The starting design is a 123-residue nanobody that sits against strands and a neighbouring helix of TonB, an energy transducer from Balneatrix alpica.

Target sequence: QAQAQAQAQAQAQAQAQAQAQAQAQAQAQQSASANRRASSILQAPRYVLGSAANPHPPYPERARRQGWQGQVVLGVWVNSNGEVVDIAVQQSSGYALLDRSALSTLKRWQFKPSGLARQHLPIRIEFRLDQ

Starting binder: QVQLQESGGGLVQAGGSLRLSCAASGQTIFISAMGWFRQAPGKEREFVALIKLYLDKTYYADSVQGRFTISRDNAETTVYLQMNSLKPEDTAVYYCAAGSGDPDRRPSDWQYWGQGTQVTVSS

This is the structural model for those sequences.
């Protein structure tokens, strides 16, 4: 009974490690696909940072008081009408408040319609206090 | 690294209801969607529902449309699957999934998986 439990536990650990490796491989394959799509995005939907359709994310008041700064890179998926259909952080600023300000703002952006099928692009947002 | 923990499975009579929960922990800011899949014995894992976390848009498999509702907790990265009007055909292990990159109905679109929770609907 103890030997069977030890074998079952070892098998479960091996399966968990294999699943983690498969998840890491899937992530790497998705990154490679995103890179190929990024190359084709040179013809992708356009935006004008600071415009009414593409406002700057507000600097969160608590982050400003604490002196938090950084850059966040968001992956943004946009349909042929220029609407955001998916969004996620690709690179964190290191501060959740900054990342969430960028997410909550950019999810409502309107890009210029491209007519092209759904496309993905990275968008870098910088939070600096001396600007 | 995101970890997913399902809860809420169990045994219920046909016509009854269950609510599944999935709590995500770890680097959850990097995921954009969470969803539910299910797998009955001898069958392939099939899509049930998903929610786009930042857009709050939901999508359902035809077989559960109108009976199941996916929702999320605004304060935490936790999603729920409210399952009403349950049928014996809904009997399966239900898996929570999370991902990014506009994941859809295919299991291969999803990077993170829970261990599953059993739902059994008796006649």
């Amino acid at each position: 009974q103890a030997q069977a439990q030890a074998q079952a536990q070892a098998q479960a650990q091996a399966q968990a490690q294999a699943q983690a490796q498969a998840q890491a491989q899937a992530q790497a394959q998705q990154s490679a696909s995103a890179n190929r799509r990024a190359s084709s995005i040179l013809q992708a939907p356009r935006y004008v940072l600071g415009s009414a359709a593409n406002p700057h994310p507000p600097y969160p008041e608590r982050a400003r008081r604490q002196g938090w700064q950084g850059q966040v890179v968001l992956g943004v998926w946009v349909n042929s009408n220029g609407e955001v259909v998916d969004i996620a952080v690709q690179q964190s600023s290191g501060y959740a408040l900054l990342d969430r300000s960028a997410l909550s703002t950019l999810k409502r952006w309107q890009f210029k319609p491209s007519g092209l099928a759904r496309q993905h692009l990275p968008i870098r947002i910088e939070f600096r206090l001396d600007q | 690294q995101v970890q997913l923990q399902e809860s809420g499975g169990g045994l219920v009579q046909a016509g009854g209801s269950l609510r599944l929960s999935c709590a995500a922990s770890g680097q959850t800011i990097f995921i954009s969607a969470m969803g539910w899949f299910r797998q009955a014995p001898g069958k392939e894992r099939e899509f049930v529902a998903l929610i786009k976390l930042y857009l709050d848009k939901t999508y359902y498999a035809d077989s559960v449309q109108g009976r199941f509702t996916i929702s999320r907790d605004n304060a935490e990265t936790t999603v729920y699957l409210q399952m009403n009007s349950l049928k014996p055909e809904d009997t399966a292990v239900y898996y929570c999934a999370a991902g990014s990159g506009d994941p859809d109905r295919r299991p291969s679109d999803w990077q993170y998986w829970g261990q599953g929770t059993q739902v059994t609907v008796s006649s």

Numbering runs sequentially along each chain, without an antibody scheme. In the binder's CDR1, I29 and F30 lie against target V89, while S32 hydrogen-bonds to target D86. In CDR2, Y54 and L55 span strand and helix, and in CDR3, D102 rests by target W77. All structures and outcomes here are computed, and none has been checked by experiment. Each mutant is compared with the reference, the best design so far.

Binder F30 touches target V89 and Q90. Does F30->S bind more poorly than the reference?

Prediction: Yes, it does. Serine only grazes target A88 and V89, probably too small to cover this hydrophobic spot.

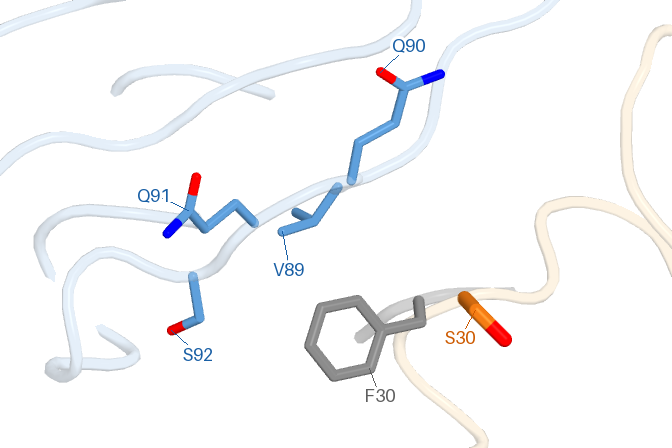
F30->S near target V89 and Q90, with the old side chain gray, the new one orange and target residues blue. In every panel, a dashed line is a polar contact in that particular model; only those that persist from model to model count as bonds in the text.

Binder Y112, in CDR3, has no lasting target contact. Does Y112->R strengthen, weaken or preserve binding?

Prediction: It preserves binding, and the reference stays. Arginine finds no steady partner either.

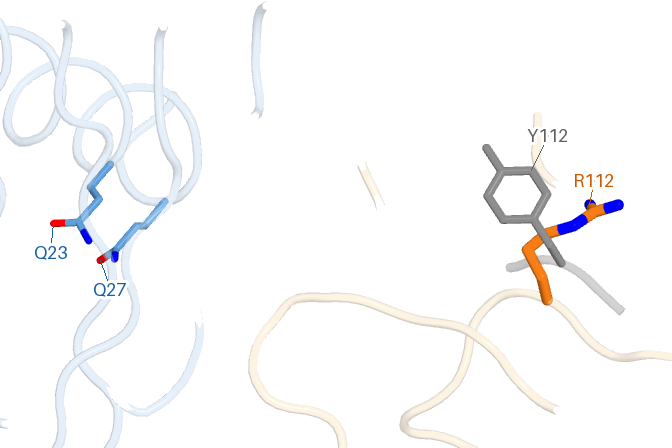
Y112->R, shown with target Q23 and Q27.

Binder S32 meets target D86 and A88, while K52 in CDR2 brushes V85 and D86. Is the nanobody a worse binder after S32->N and K52->V?

Prediction: Yes, far worse. The mutant cannot be placed on the target with confidence, so no contacts explain the loss, and neither swap can be singled out.

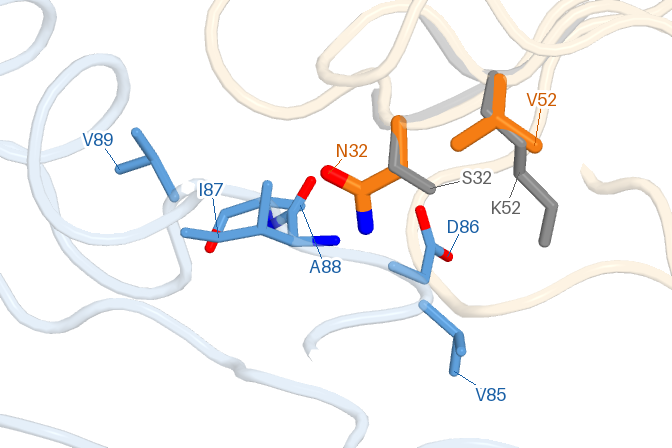
S32->N and K52->V laid onto the earlier pose, beside target V85 through V89.

Binder L55 nestles against target V84, V85 and K107. Does L55->Y push affinity up or down?

Prediction: Down. Tyrosine hydrogen-bonds to the backbone of target V84 and K107, but the pose shifts and binder D102 loses its packing against target W77 and R118. The larger ring may fit only at the expense of contacts elsewhere.

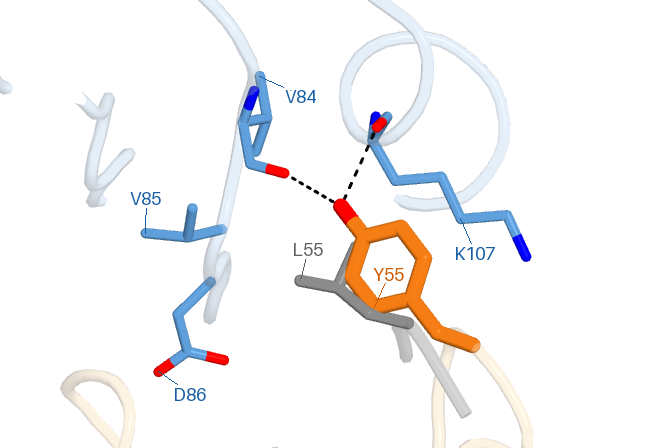
L55->Y with target V84, V85, D86 and K107.

Binder D102 touches target W77, forms a salt bridge with R118 and makes a backbone hydrogen bond to D86, whose negative charge lies near its own. How would binding shift with D102->F?

Prediction: It would probably strengthen, and this mutant becomes the reference. The pose adjusts, with phenylalanine against target G75, W77, D86, I87, A88 and H120. Binder I29 gains target D99, and binder K52 and L55 settle against D86, though S32 loses its hydrogen bond there. Relief of charge repulsion and broad aromatic packing plausibly both help.

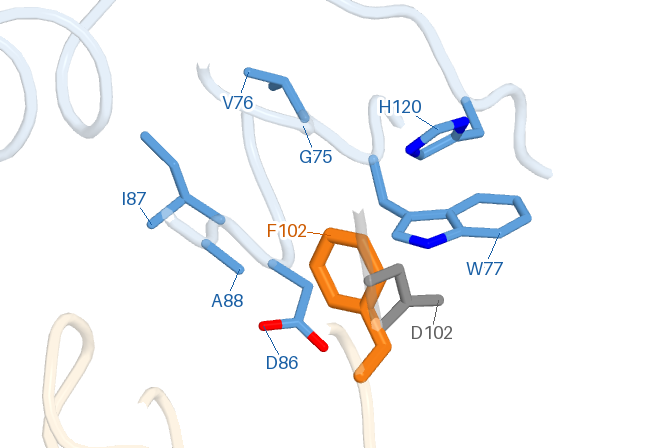
D102->F among target residues including W77, D86 and H120.

Binder Y54 touches target I87 and L103 and makes a backbone hydrogen bond to K107; binder L55 meets V85, D86 and K107. Do Y54->N and L55->Y together improve binding?

Prediction: No, binding declines. Asparagine hydrogen-bonds to the backbone of target I87 and tyrosine to that of V84, but the L103 contact disappears. Lost hydrophobic cover, extra bulk at binder position 55, or both could be responsible.

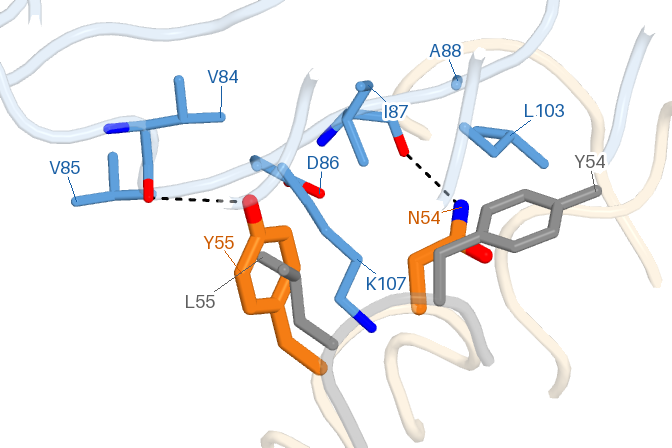
Y54->N and L55->Y near target V84, I87, L103 and K107.

Binder Y54 bridges target I87 on the strand and L103 on the helix. Is Y54->W likely to strengthen, weaken or preserve binding?

Prediction: It strengthens binding, so W54 joins F102 in the reference. Tryptophan keeps the same partners and the backbone bond to target K107. The contacts alone do not explain the gain, though a more hydrophobic side chain may suit this patch.

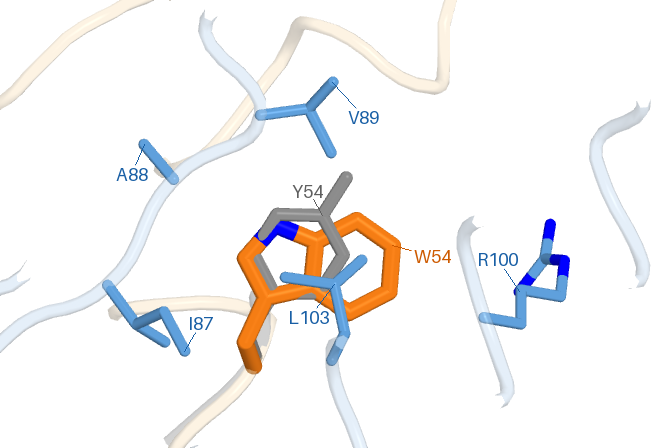
Y54->W with target I87, R100 and L103.

Binder F30 now lies against target V89 and S92, and binder L55 against V85, D86, I87 and K107. Do F30->Y and L55->I make a worse binder?

Prediction: No, it binds about the same, and neither swap is kept. Tyrosine adds hydrogen bonds to target S92 and D99, while isoleucine retains only V85. Binder I29 gains target A96, and binder S32 loses A88.

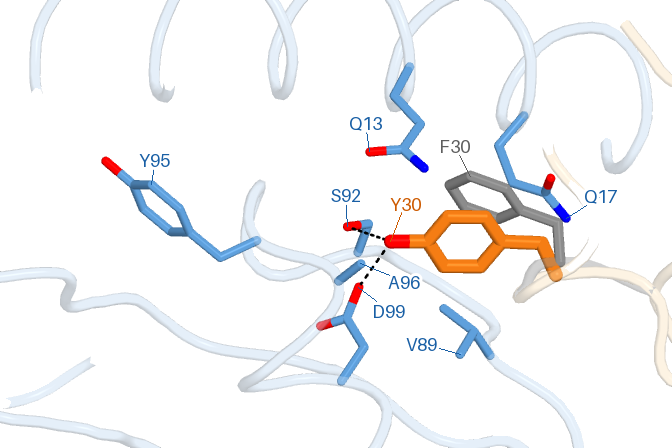
F30->Y near target V89, S92 and D99, with the old binder laid onto the new pose.

Binder F30 covers target V89 and S92 with a nonpolar ring. Does F30->Y alone move affinity up or down?

Prediction: Neither direction, it seems, so F30 stays. The hydrogen bonds to target S92 and D99 form again, but binder I29 loses D99 and binder S32 loses A88, while binder L55 gains V84. The new bonds may merely repay the cost of taking polar groups out of water. Comparison with the previous mutant suggests that L55->I is roughly neutral too.

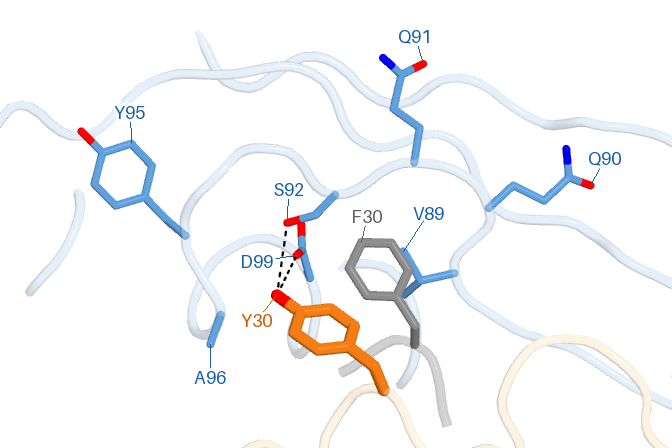
F30->Y with target V89, S92 and D99.

Binder I29 leans on target D99, next to binder F30 on V89 and S92. How would binding respond to I29->T and F30->H?

Prediction: It would likely weaken sharply. In a shifted pose, threonine meets target A96 and histidine keeps only S92, although binder W54 gains R100. CDR1 probably needs its hydrophobic bulk, but the swaps' separate effects are unknown.

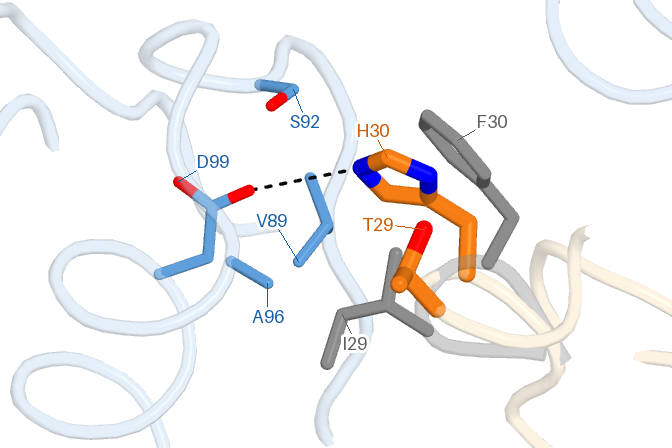
I29->T and F30->H near target V89, S92, A96 and D99, with the old binder laid onto the new pose.

Binder F102 fills the area around target W77, D86 and H120. Does F102->L improve on the reference?

Prediction: No, binding declines steeply. The pose moves, and leucine reaches only target W77 and D86. Being uncharged and hydrophobic is apparently not enough here, and the ring's broad face likely matters.

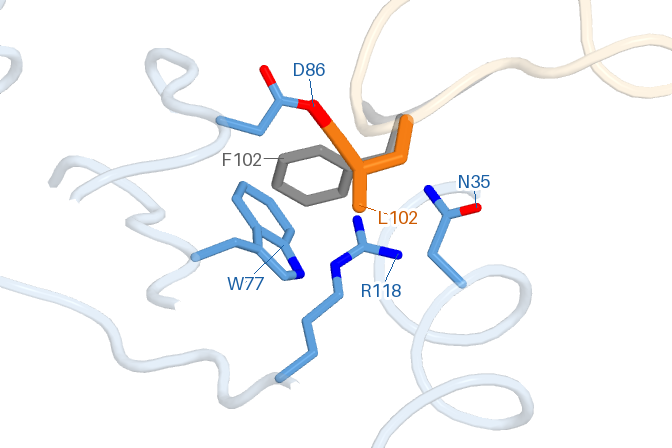
F102->L near target W77, D86 and R118, with the old binder laid onto the new pose.

Binder W54 rests on target I87 and L103. Would W54->I strengthen, weaken or preserve binding?

Prediction: It preserves binding, by this estimate, and W54 stays. Isoleucine holds both contacts and the backbone bond to target K107, and also presses against that lysine. Hydrophobic character seems to count for more than aromaticity here.

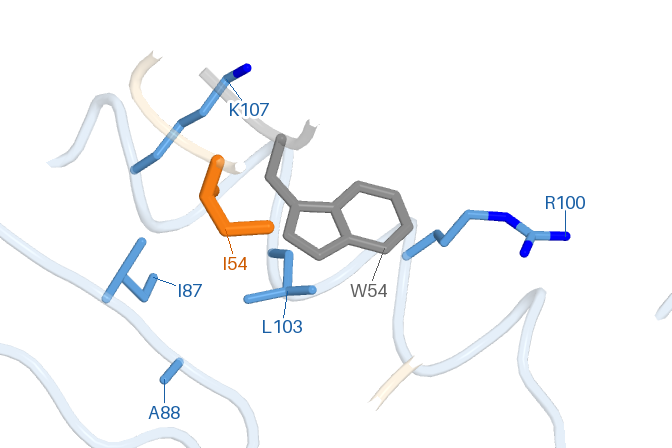
W54->I with target I87, L103 and K107.

Binder S32 sits against target A88. Is binding worse after S32->G?

Prediction: No, it is about the same, and the reference is unchanged. Glycine hardly reaches target A88, suggesting that this small contact contributes little.

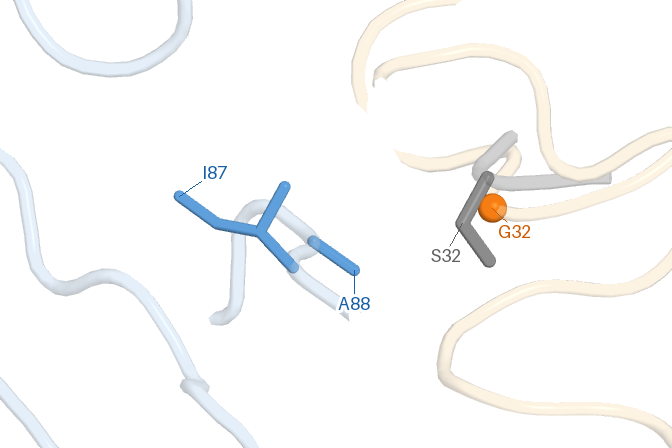
S32->G beside target I87 and A88.

Binder L55 contacts target V85, D86, I87 and K107. With W54 and F102 in the binder, does L55->Y send affinity up or down?

Prediction: Down, by a long way. Tyrosine keeps only target V85 and D86, and binder W54 loses its backbone bond to K107. Again the ring seems to disturb contacts beyond its own.

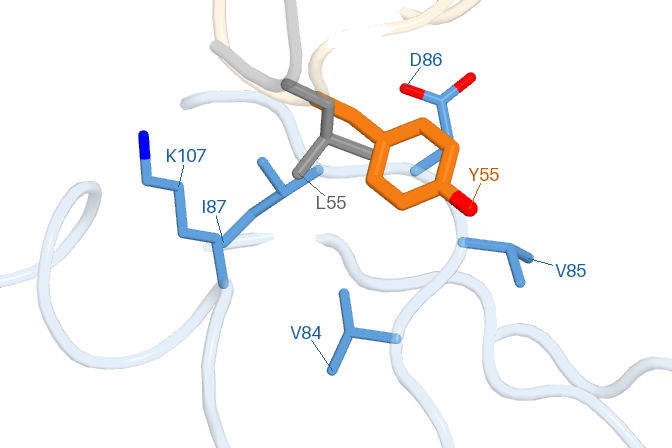
L55->Y with target V84 through I87 and K107.

Binder F30 still covers target V89 and S92. How would F30->S shift binding in this reference?

Prediction: It would likely weaken. Serine has no lasting hold on the target, and a new contact between binder W54 and target R100 does not make up the difference. Uncovering target V89 is again the probable cost.

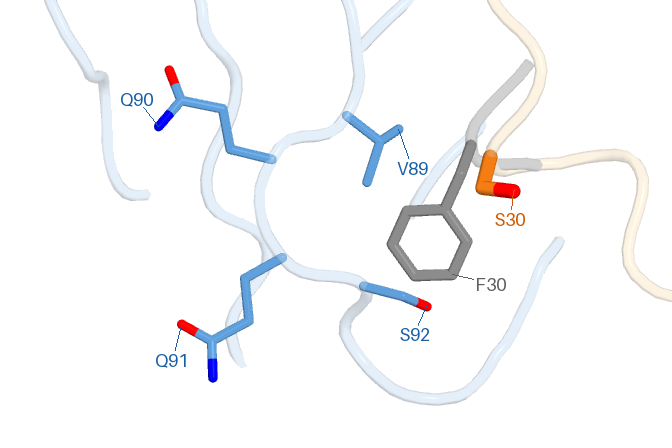
F30->S beside target V89 through S92.

Binder G101 skims target A88, while binder F102 spreads across W77, D86 and their neighbours. Do G101->P and F102->R improve binding?

Prediction: Yes, binding improves, and this mutant becomes the reference. The pose shifts, both new residues lie against target W77, and arginine forms a salt bridge with D86. Opposite charges likely help, and proline may stiffen the loop, but neither swap is tested alone.

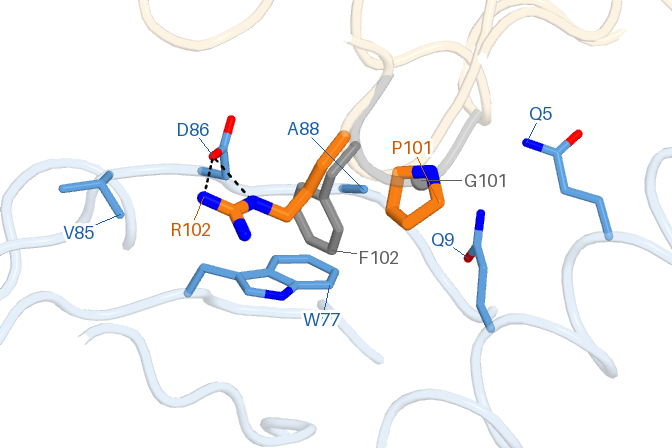
G101->P and F102->R near target W77 and D86, with the old binder laid onto the new pose.

That mutant is the best overall, carrying Y54->W, G101->P and D102->R, the last by way of phenylalanine. It is predicted to bind far better than the start, with a confidently modelled interface.

Final binder: QVQLQESGGGLVQAGGSLRLSCAASGQTIFISAMGWFRQAPGKEREFVALIKLWLDKTYYADSVQGRFTISRDNAETTVYLQMNSLKPEDTAVYYCAAGSPRPDRRPSDWQYWGQGTQVTVSS

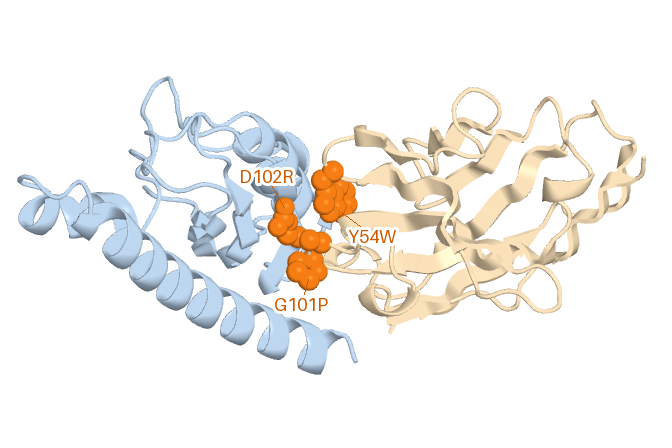
The final complex, with the target pale blue, the binder pale orange and side chains that differ from the start as orange spheres.

The predictions favor a binder that engages this target with all three loops. In CDR1, they favor phenylalanine or tyrosine at position 30 over target V89, with I29 alongside. In CDR2, position 54 does best with tryptophan or isoleucine against target I87 and L103, keeping its backbone bond to K107, while position 55 suits leucine and appears to tolerate isoleucine. In CDR3, phenylalanine at 102 serves well, and proline at 101 with arginine at 102 serves better, covering target W77 while binder R102 and K52 both form salt bridges with target D86.

The predictions disfavor serine at binder position 30, tyrosine at 55, and aspartate or leucine at 102, as well as the pairs I29->T with F30->H and S32->N with K52->V. Extra hydrogen bonds alone bring no predicted gain, so the safer course is to keep the hydrophobic patches covered and place positive charge beside target D86.